The target is a transcription-repair coupling factor from Verrucomicrobiota, and the sequence used may be a single domain of it.

Target sequence: MLVHTVYFYLKPEISESEKAQFVKQVKTLEKIETVRSFYVGTPAATPDRPVIRKDYSVALTVVLDDLEGHDIYQVHQIHKDFIANNNHLWAEVVIYDAN

Starting antibody Fv, heavy and light variable domains: VH: EVQLQESGPSLVKPSQTLSLTCSVTGDSESVGKLSWIRKFPGNKLEYMGYINSGGSTDYHPSLKSRISITRDTSKNQYYLQLNSVTTEDTATYYCASFRDGVWGAGTTVTVSS VL: DIVLTQSPATLSVTPGDSVSLSCRASQSVSFFLHWYQQKSHESPRLLIKYASKLLSGIPSRFSGSGSGTDFTLSINSVETEDFGMYFCQQLNYPPKTFGGGTKLEIK

A model of the two together, with the target as the first chain:
């Protein structure tokens, strides 16, 4: 399995309604056939601790079968459309891939 | 490996709800997404929708108002409901895992008075 | 919706012949095209995924080629167990769609 974890840092001028719409767009990525498990959320209300990062806007975790499944996910039209339609919304994206 | 099998009534009257069950055996935790497909008389295949491991669904736009896909993880079963059926819903219904390339045997449903 | 047009609708052959089945998409599906076989009284069986990747356990006489809008399933030296229906499916853009099928029959 490959766990693809993405943290989106949206631009500060993005409204809460625009952020909600962005989350709906992120959810479309789940439709890609190589996605095993899919979770999207915003910073949880866990107690503050120095090691806990809550400065991101939206977190995405995608579980894929393997590197081939990741490559298929990356080039799928749904993923291309997601990037093209939404890349203007974020200031930074941080990705952690583990297997 | 995963095995899928559909079950349910073979005859449904117009305006009623079609209800089918997909039973999953083998490595059921690997299914990920469980899809429903139907094959009409004349061999036309139509993708209907899926339910994922977290319970979220995605439906074909033409069916969205009438379809419900659900699951019971404790029974390893998945369910299709299609409301307000007409004779045009007569088809062989399949459940499938596209990722695994596995389809059930199919169950033929006739919608007739 | 992306329309997949399969040709010919029926292909009559003698065992040992080599054949090619066509699937044409109404717009590019990149390599996101699968090929299925459905024999009489059986469920569909995935043969080839992503245009050209032969599944484990499928005989090497099957192969797939193409990308974009034009795809081919080839069977080198057809065997008697190969007769049945063949469908293509695109998975590049929702909704997922299937071709109308090609019937491969003896003679």
């Amino acid at each position: 399995m490959l766990v693809h974890t993405v943290y989106f840092y949206l631009k500060p001028e993005i409204s809460e309604s625009e952020k909600a719409q962005f989350v709906k767009q992120v959810k479309t990525l789940e439709k890609i056939e190589t996605v095993r498990s899919f979770y999207v959320g915003t910073p949880a209300a866990t107690p503050d601790r120095p090691v806990i990062r809550k400065d991101y806007s939206v977190a995405l975790t995608v579980v894929l079968d393997d590197l081939e499944g990741h490559d298929i996910y990356q080039v799928h039209q749904i993923h291309k459309d997601f990037i093209a339609n939404n890349n203007h919304l974020w200031a930074e994206v941080v990705i952690y891939d583990a297997n | 490996e995963v095995q899928l099998q559909e079950s349910g009534p073979s005859l449904v009257k117009p305006s009623q709800t079609l209800s089918l069950t997909c039973s999953v055996t083998g490595d059921s935790e690997s299914v990920g997404k469980l899809s429903w497909i139907r094959k009409f008389p004349g061999n036309k295949l139509e993708y209907m929708g899926y339910i994922n491991s977290g319970g979220s669904t995605d439906y074909h736009p033409s069916l969205k108002s009438r379809i419900s896909i659900t699951r019971d993880t404790s029974k390893n079963q998945y369910y299709l409901q299609l409301n307000s059926v007409t004779t045009e819903d007569t088809a062989t219904y399949y459940c499938a895992s596209f990722r695994d390339g596995v389809w059930g045997a199919g169950t033929t449903v006739t919608v007739s008075s | 919706d992306i329309v997949l047009t399969q040709s010919p609708a029926t292909l009559s052959v003698t065992p040992g012949d080599s054949v090619s089945l066509s699937c044409r998409a109404s717009q590019s599906v990149s390599f996101f095209l699968h090929w299925y076989q459905q024999k009489s009284h059986e469920s569909p069986r995935l043969l080839i995924k992503y245009a050209s990747k032969l599944l484990s356990g499928i005989p090497s006489r099957f192969s797939g080629s193409g990308s974009g809008t034009d795809f081919t399933l080839s069977i080198n030296s057809v065997e008697t167990e190969d007769f049945g229906m063949y469908f293509c499916q695109q998975l590049n853009y929702p909704p997922k769609t299937f071709g109308g099928g090609t019937k491969l029959e003896i003679k």

The site has two main stretches. One runs from helical E30 and K31 through a loop (I32 to V35) to the strand residue R36. The other is mostly helical and includes D65, E68, I72 and V75 to I78. Numbering is sequential along each chain and follows no antibody scheme. All structures and binding outcomes here are computational predictions, not measurements. Each candidate is made from, and compared with, the working design, meaning the best one so far.

Candidate 1 changes light-chain L to I at position 91, in CDR-L3, and is inferior by the score. Both residues pack against target E33 and make a backbone hydrogen bond to target H76. The losses lie elsewhere: heavy-chain K33 gives up its salt bridge to target E30, and heavy-chain Y50 loses its hold on the same residue. Branching close to the backbone may shift how the Fv sits. The mutation is discarded.

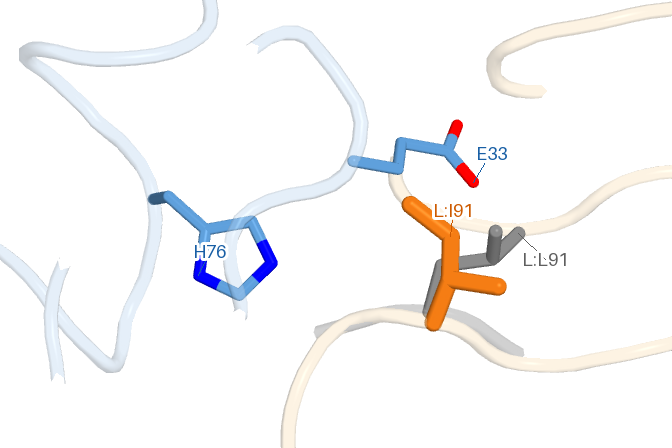
Light-chain L to I at position 91 beside target E33 and H76, with the old side chain gray, the new one orange and target residues blue. The close-ups each come from a single predicted structure, whose polar contacts are dashed; only those that persist from model to model count as bonds in the text.

Candidate 2, heavy-chain F to D at position 98 in CDR-H3, is superior by the score. Neither side chain touches the target consistently, although heavy-chain S53 gains a hydrogen bond to the backbone of target R36. The local contacts do not explain the gain, which may be indirect. This becomes the working design.

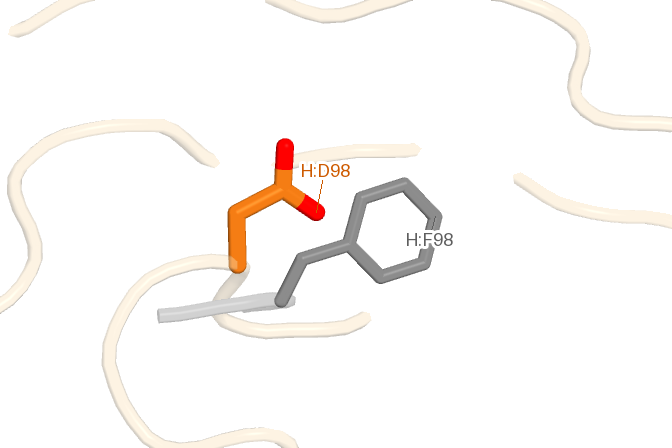
Heavy-chain F to D at position 98, with no target residue near enough to be drawn.

Candidate 3 pairs heavy-chain Y to F at position 50 with light-chain Y to Q at position 50. By the score it is far inferior. In the working design, the heavy-chain tyrosine hydrogen-bonds to and packs against target E30, while the light-chain tyrosine hydrogen-bonds to target E33 and lies against E33 and I72. No reliable binding pose emerges for the candidate. Removing a hydroxyl on one side and a ring on the other plausibly weakens both anchors, but their shares cannot be separated. Both tyrosines stay.

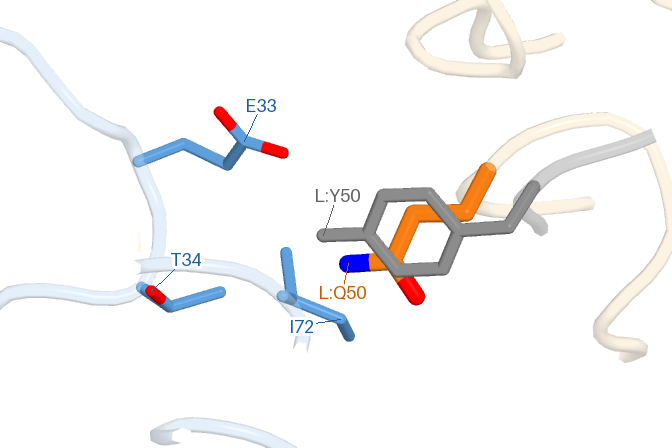
Light-chain Y to Q at position 50, with target E33, T34 and I72.

Candidate 4 combines heavy-chain N to K at position 52, heavy-chain S to H at position 53 and light-chain L to E at position 91, and is far inferior by the score. The complex cannot be modelled with confidence. The original CDR-H2 residues are small hydrogen-bonding partners, N52 for target E30 and S53 for the backbone of target R36, and larger replacements may not fit. The glutamate would also put negative charge beside target E33. None of the three is kept.

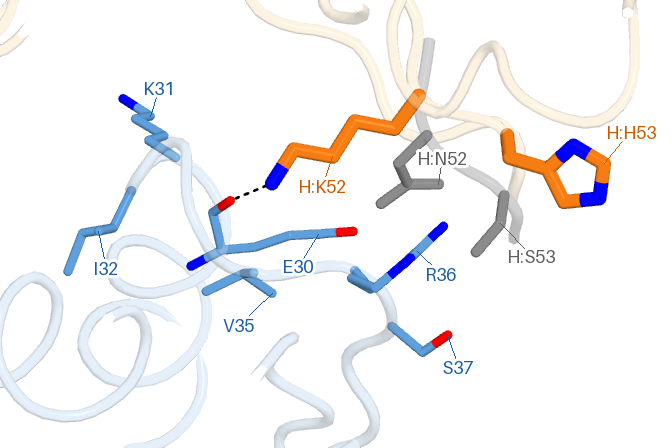
Heavy-chain N to K at position 52 and S to H at position 53, with target residues including E30, K31 and R36.

Candidate 5 carries heavy-chain R to K at position 99 and light-chain L to S at position 91. The score rates it superior. The lysine preserves the salt bridge to target D65, and the close approach of like charges at target R36 is absent from this model. Neighbouring heavy-chain D98 now forms a salt bridge with R36. The serine keeps the backbone bond to target H76 and replaces packing on target E33 with a hydrogen bond, a natural match for a carboxylate. Either mutation could account for the gain, and both enter the working design.

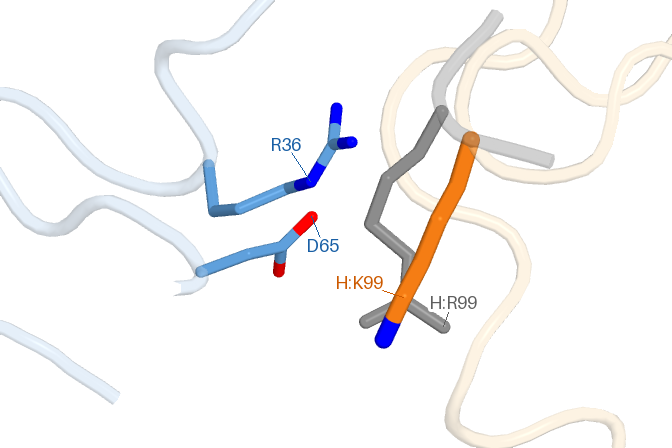
Heavy-chain R to K at position 99, with target R36 and D65.

In candidate 6, heavy-chain G to L at position 32 accompanies light-chain S to F at position 91. The result is far inferior by the score, with no dependable pose. The CDR-H1 glycine only grazes target R36, whereas the serine hydrogen-bonds to target E33. Phenylalanine cannot make that side-chain bond and may crowd the carboxylate, though the leucine could also contribute. The working design is unchanged.

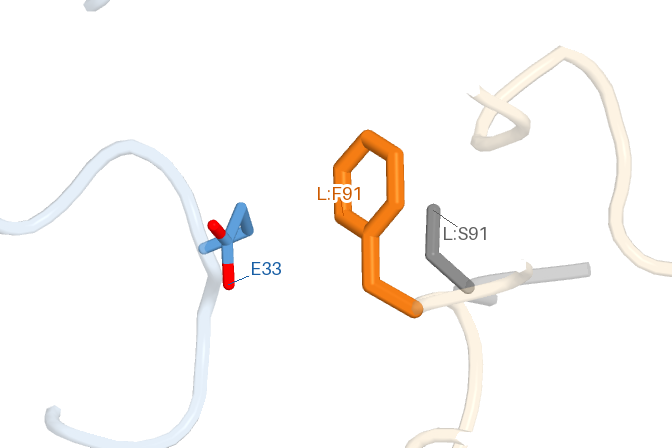
Light-chain S to F at position 91, with target E33.

Candidate 7, with heavy-chain K to R at position 33 and light-chain P to L at position 94, is superior by the score. The lysine bonds to the target backbone at E30, I32 and V35 and forms a salt bridge with E30. The arginine instead bonds to the backbone at E30, K31 and I32 and packs on target E33. Its guanidinium group seems well suited to the carbonyls exposed where the helix ends. The leucine retains proline's contact with target I78 and also reaches target K31. Light-chain K96 gains a salt bridge to target E33, while heavy-chain Y50 loses contact with target E30. Both mutations are carried forward, with the credit undivided.

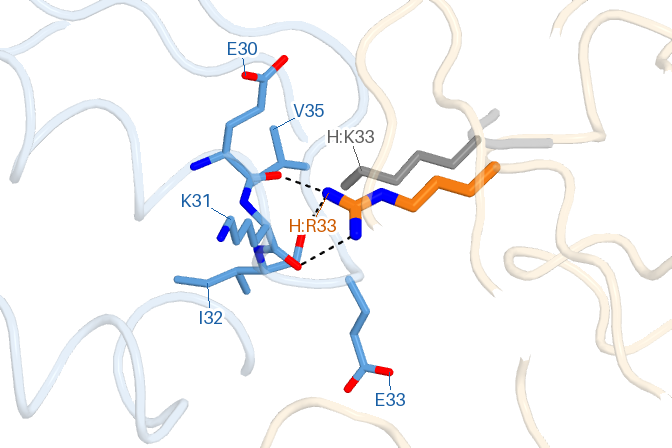
Heavy-chain K to R at position 33, with target E30, K31, I32, E33 and V35.

Candidate 8 introduces heavy-chain G to Y at position 32, heavy-chain L to W at position 34 and light-chain L to S at position 54. By the score, it is superior. Where glycine hardly meets the target, tyrosine lies along target T34, V35 and R36 and hydrogen-bonds to the backbone of target E33. Heavy-chain E29 and S30 also gain backbone hydrogen bonds to target R36. The other two mutated positions have no lasting target contact before or after. The tyrosine is the most visible explanation, but the tryptophan could help shape CDR-H1. All three join the working design.

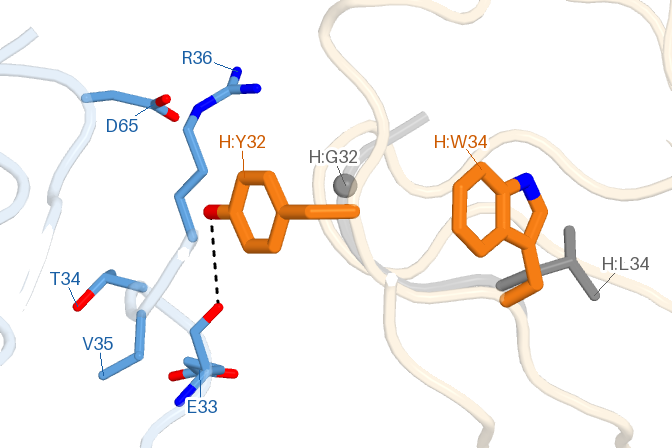
Heavy-chain G to Y at position 32 and L to W at position 34, with target E33 to R36 and D65.

Candidate 9 changes light-chain Y to V at position 93 and leaves the score essentially level. Valine packs against target Q77 as tyrosine does, suggesting that this contact needs neither the ring nor the hydroxyl. The working design keeps its tyrosine.

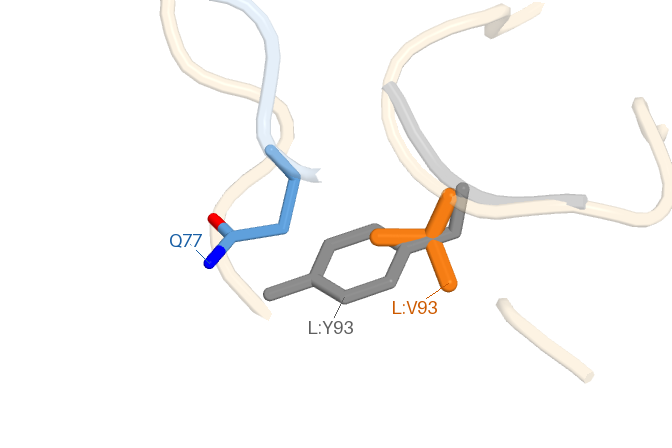
Light-chain Y to V at position 93, with target Q77.

Candidate 10 makes two light-chain mutations, Y to D at position 93 and K to Y at position 96, and proves far inferior by the score. The aspartate scarcely reaches target Q77. The new tyrosine only brushes target K31 and E33, and lysine's salt bridge to E33 is gone. Light-chain Y50 also loses its hydrogen bond to E33, and heavy-chain R33 and D58 no longer pack on target K31. Lost charge pairing is a likely cause, although aspartate may also be a poor packing partner. Both are dropped.

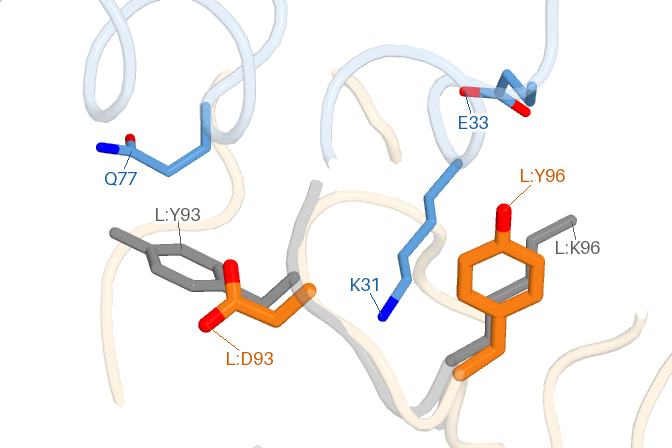
Light-chain K to Y at position 96 and Y to D at position 93, with target K31, E33 and Q77.

Candidate 11, heavy-chain S to G at position 30, scores about the same as the working design. This position bonds to target R36 through its backbone, which glycine can do too. The neighbouring bond from heavy-chain E29 to R36 disappears at no evident cost. The serine is retained.

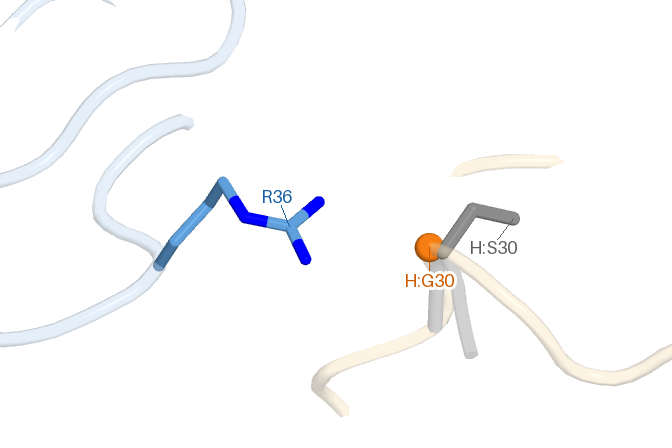
Heavy-chain S to G at position 30, with target R36.

Candidate 12 has heavy-chain Y to G at position 32 and light-chain S to G at position 91. It is far inferior by the score. The first glycine forfeits the packing along target T34 to R36, and the second keeps only the backbone bond to target H76. Both hydrogen bonds that these positions made to target E33 vanish, as do the backbone bonds from heavy-chain E29 and S30 to R36. Heavy-chain V31 moves against R36, and heavy-chain R33 and Y50 bond to the side chain of target E30, but these gains apparently do not compensate. Neither mutation is kept.

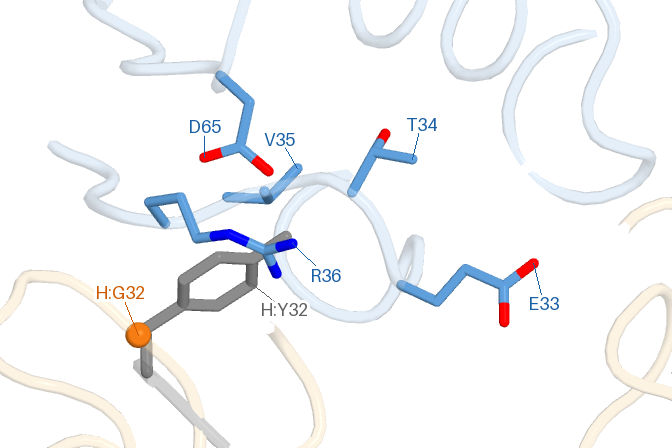
Heavy-chain Y to G at position 32, with target E33 to R36 and D65.

With light-chain I in place of F, a change of F to I at position 31, candidate 13 is roughly equivalent by the score. The CDR-L1 phenylalanine rests on target I72 and V75, whereas isoleucine makes no stable contact. Heavy-chain R33 also stops packing on target K31. These contacts appear dispensable, perhaps because light-chain F32 covers the same hydrophobic patch. The working design stands.

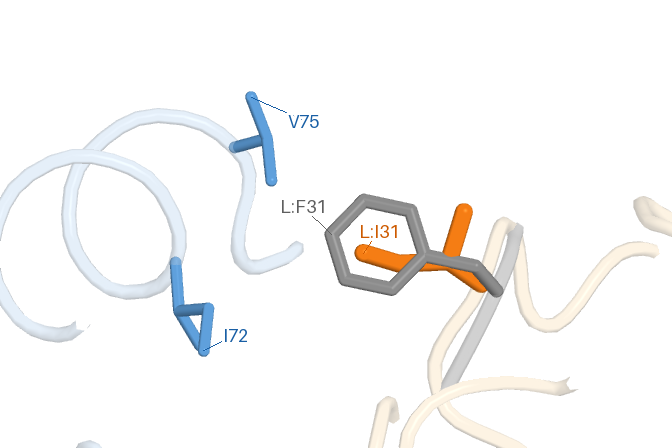
Light-chain F to I at position 31, with target I72 and V75.

Candidate 14 joins heavy-chain D to G at position 100 with light-chain L to Y at position 94, and the score marks it far inferior. Position 100 makes no steady target contact in either form. The tyrosine keeps leucine's contacts with target K31 and I78, adding packing on target H76 and a hydrogen bond to the K31 backbone. However, heavy-chain Y32 shifts from target T34 toward E30 and S37, and heavy-chain E29 and S30 lose their bonds to target R36. The larger ring may displace the Fv, or glycine may loosen CDR-H3. Both are rejected despite the added local contacts.

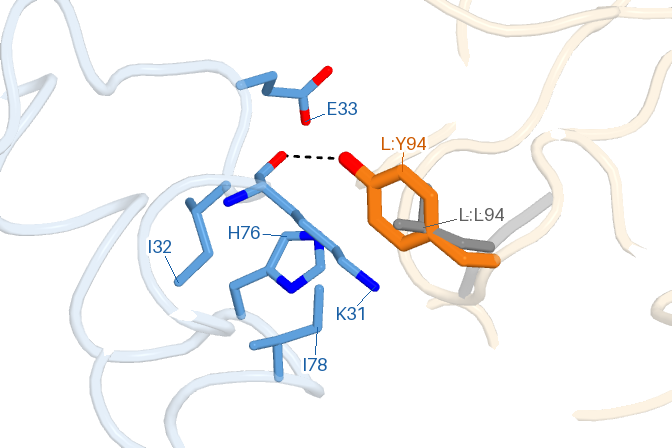
Light-chain L to Y at position 94, with target K31, I32, E33, H76 and I78.

Candidate 15 comprises heavy-chain Y to W at position 32, light-chain Y to N at position 50 and light-chain N to T at position 92. It is far inferior by the score and yields no trustworthy pose. All three original residues combine packing with a hydrogen bond: heavy-chain Y32 to the target E33 backbone, light-chain Y50 to the E33 side chain and light-chain N92 to the target Q77 backbone. The replacements differ in reach and shape, and any of them could disrupt the fit. None is adopted.

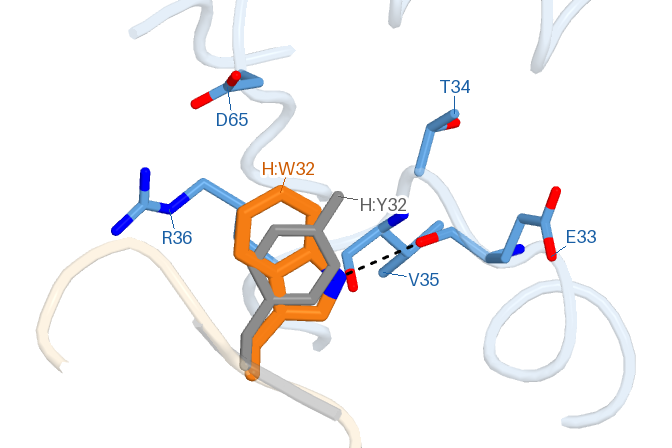
Heavy-chain Y to W at position 32, with target E33 to R36 and D65.

Candidate 16 restores two starting residues through heavy-chain Y to G at position 32 and light-chain L to P at position 94. By the score it is far inferior. Glycine again only skims target R36, and the backbone bonds from heavy-chain E29 and S30 are lost, although heavy-chain V31 gains contact with R36. Proline touches target I78 but not K31. The pair probably leaves too little surface against the first stretch of the site, and it is discarded.

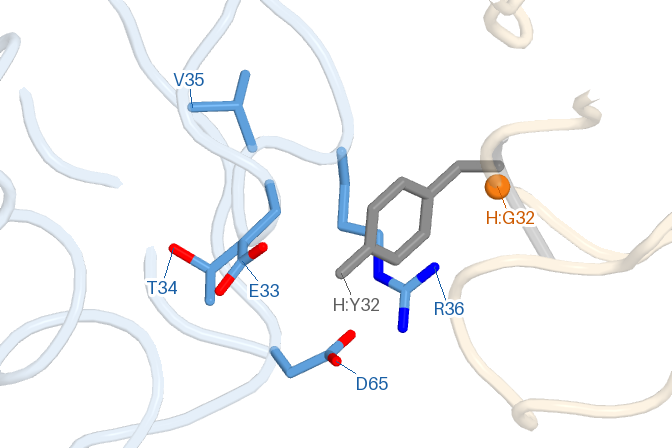
Heavy-chain Y to G at position 32, with target E33 to R36 and D65.

Candidate 17 combines heavy-chain Y to G at position 32, light-chain S to L at position 54 and light-chain L to P at position 94, and is far inferior by the score. The glycine and proline lose the same contacts as in candidate 16, the two backbone bonds to target R36 go again, and light-chain F31 leaves target I72. Position 54 has no steady contact either way, so its role remains unclear. Three large losses share the glycine, which points to heavy-chain Y32 as important, although it is never changed alone. The mutations are not kept.

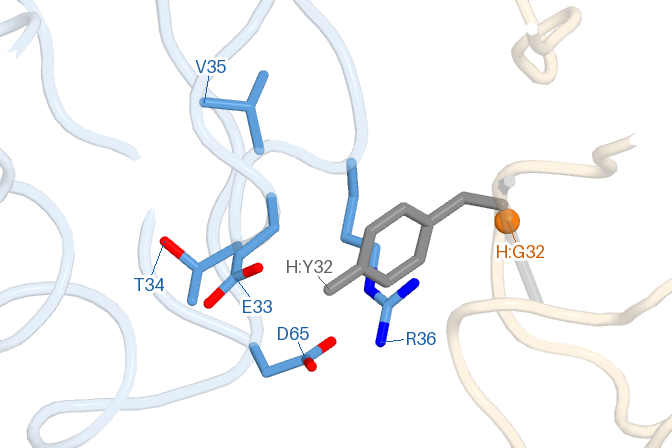
Heavy-chain Y to G at position 32, with target E33 to R36 and D65.

The best design overall is candidate 8, which is far superior to the start by the score and has a confidently predicted interface. Its heavy-chain mutations are G to Y at position 32, K to R at 33, L to W at 34, F to D at 98 and R to K at 99. Its light-chain mutations are L to S at positions 54 and 91 and P to L at 94.

Final sequence: VH: EVQLQESGPSLVKPSQTLSLTCSVTGDSESVYRWSWIRKFPGNKLEYMGYINSGGSTDYHPSLKSRISITRDTSKNQYYLQLNSVTTEDTATYYCASDKDGVWGAGTTVTVSS VL: DIVLTQSPATLSVTPGDSVSLSCRASQSVSFFLHWYQQKSHESPRLLIKYASKSLSGIPSRFSGSGSGTDFTLSINSVETEDFGMYFCQQSNYLPKTFGGGTKLEIK

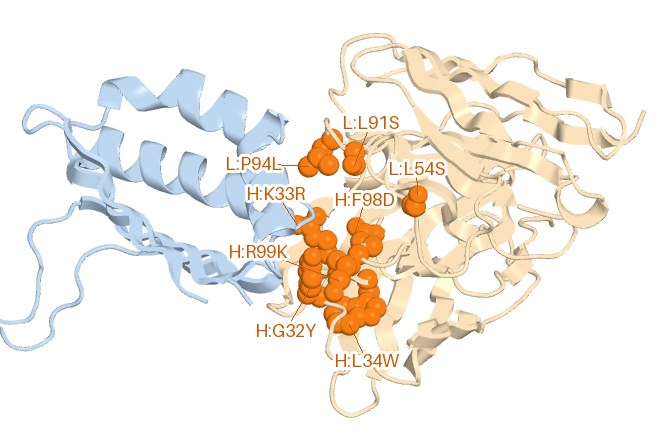
The final complex, with the target pale blue, the binder pale orange and side chains that differ from the start as orange spheres.

The predictions favor a binder that grips the target from E30 to R36. On the heavy chain, this means a tyrosine at 32 lying along the loop, an arginine at 33 bonding to the target backbone, small polar residues at 52 and 56 for target E30, and an aspartate at 58 for target K31. Around target E33, they favor hydrogen-bond donors and positive charge, supplied by light-chain Y50, S91 and K96. Heavy-chain K99 and light-chain K53 pair with target D65 and E68, although K99 remains near the like charge of target R36 in the final model. Light-chain F32 covers target I72, V75 and H76, light-chain N92 bonds to the target Q77 backbone, and a medium-sized aliphatic residue at light-chain 94 spans target K31 and I78. Heavy-chain 30 and light-chain 31 and 93 each tolerate a smaller residue.

The predictions disfavor isoleucine at light-chain 91. With less certainty, because the mutations come in groups, they also argue against aromatic, acidic or glycine residues there, against replacing heavy-chain Y32 or light-chain Y50 or K96, and against added bulk at heavy-chain 52 and 53 or a ring as large as tyrosine at light-chain 94.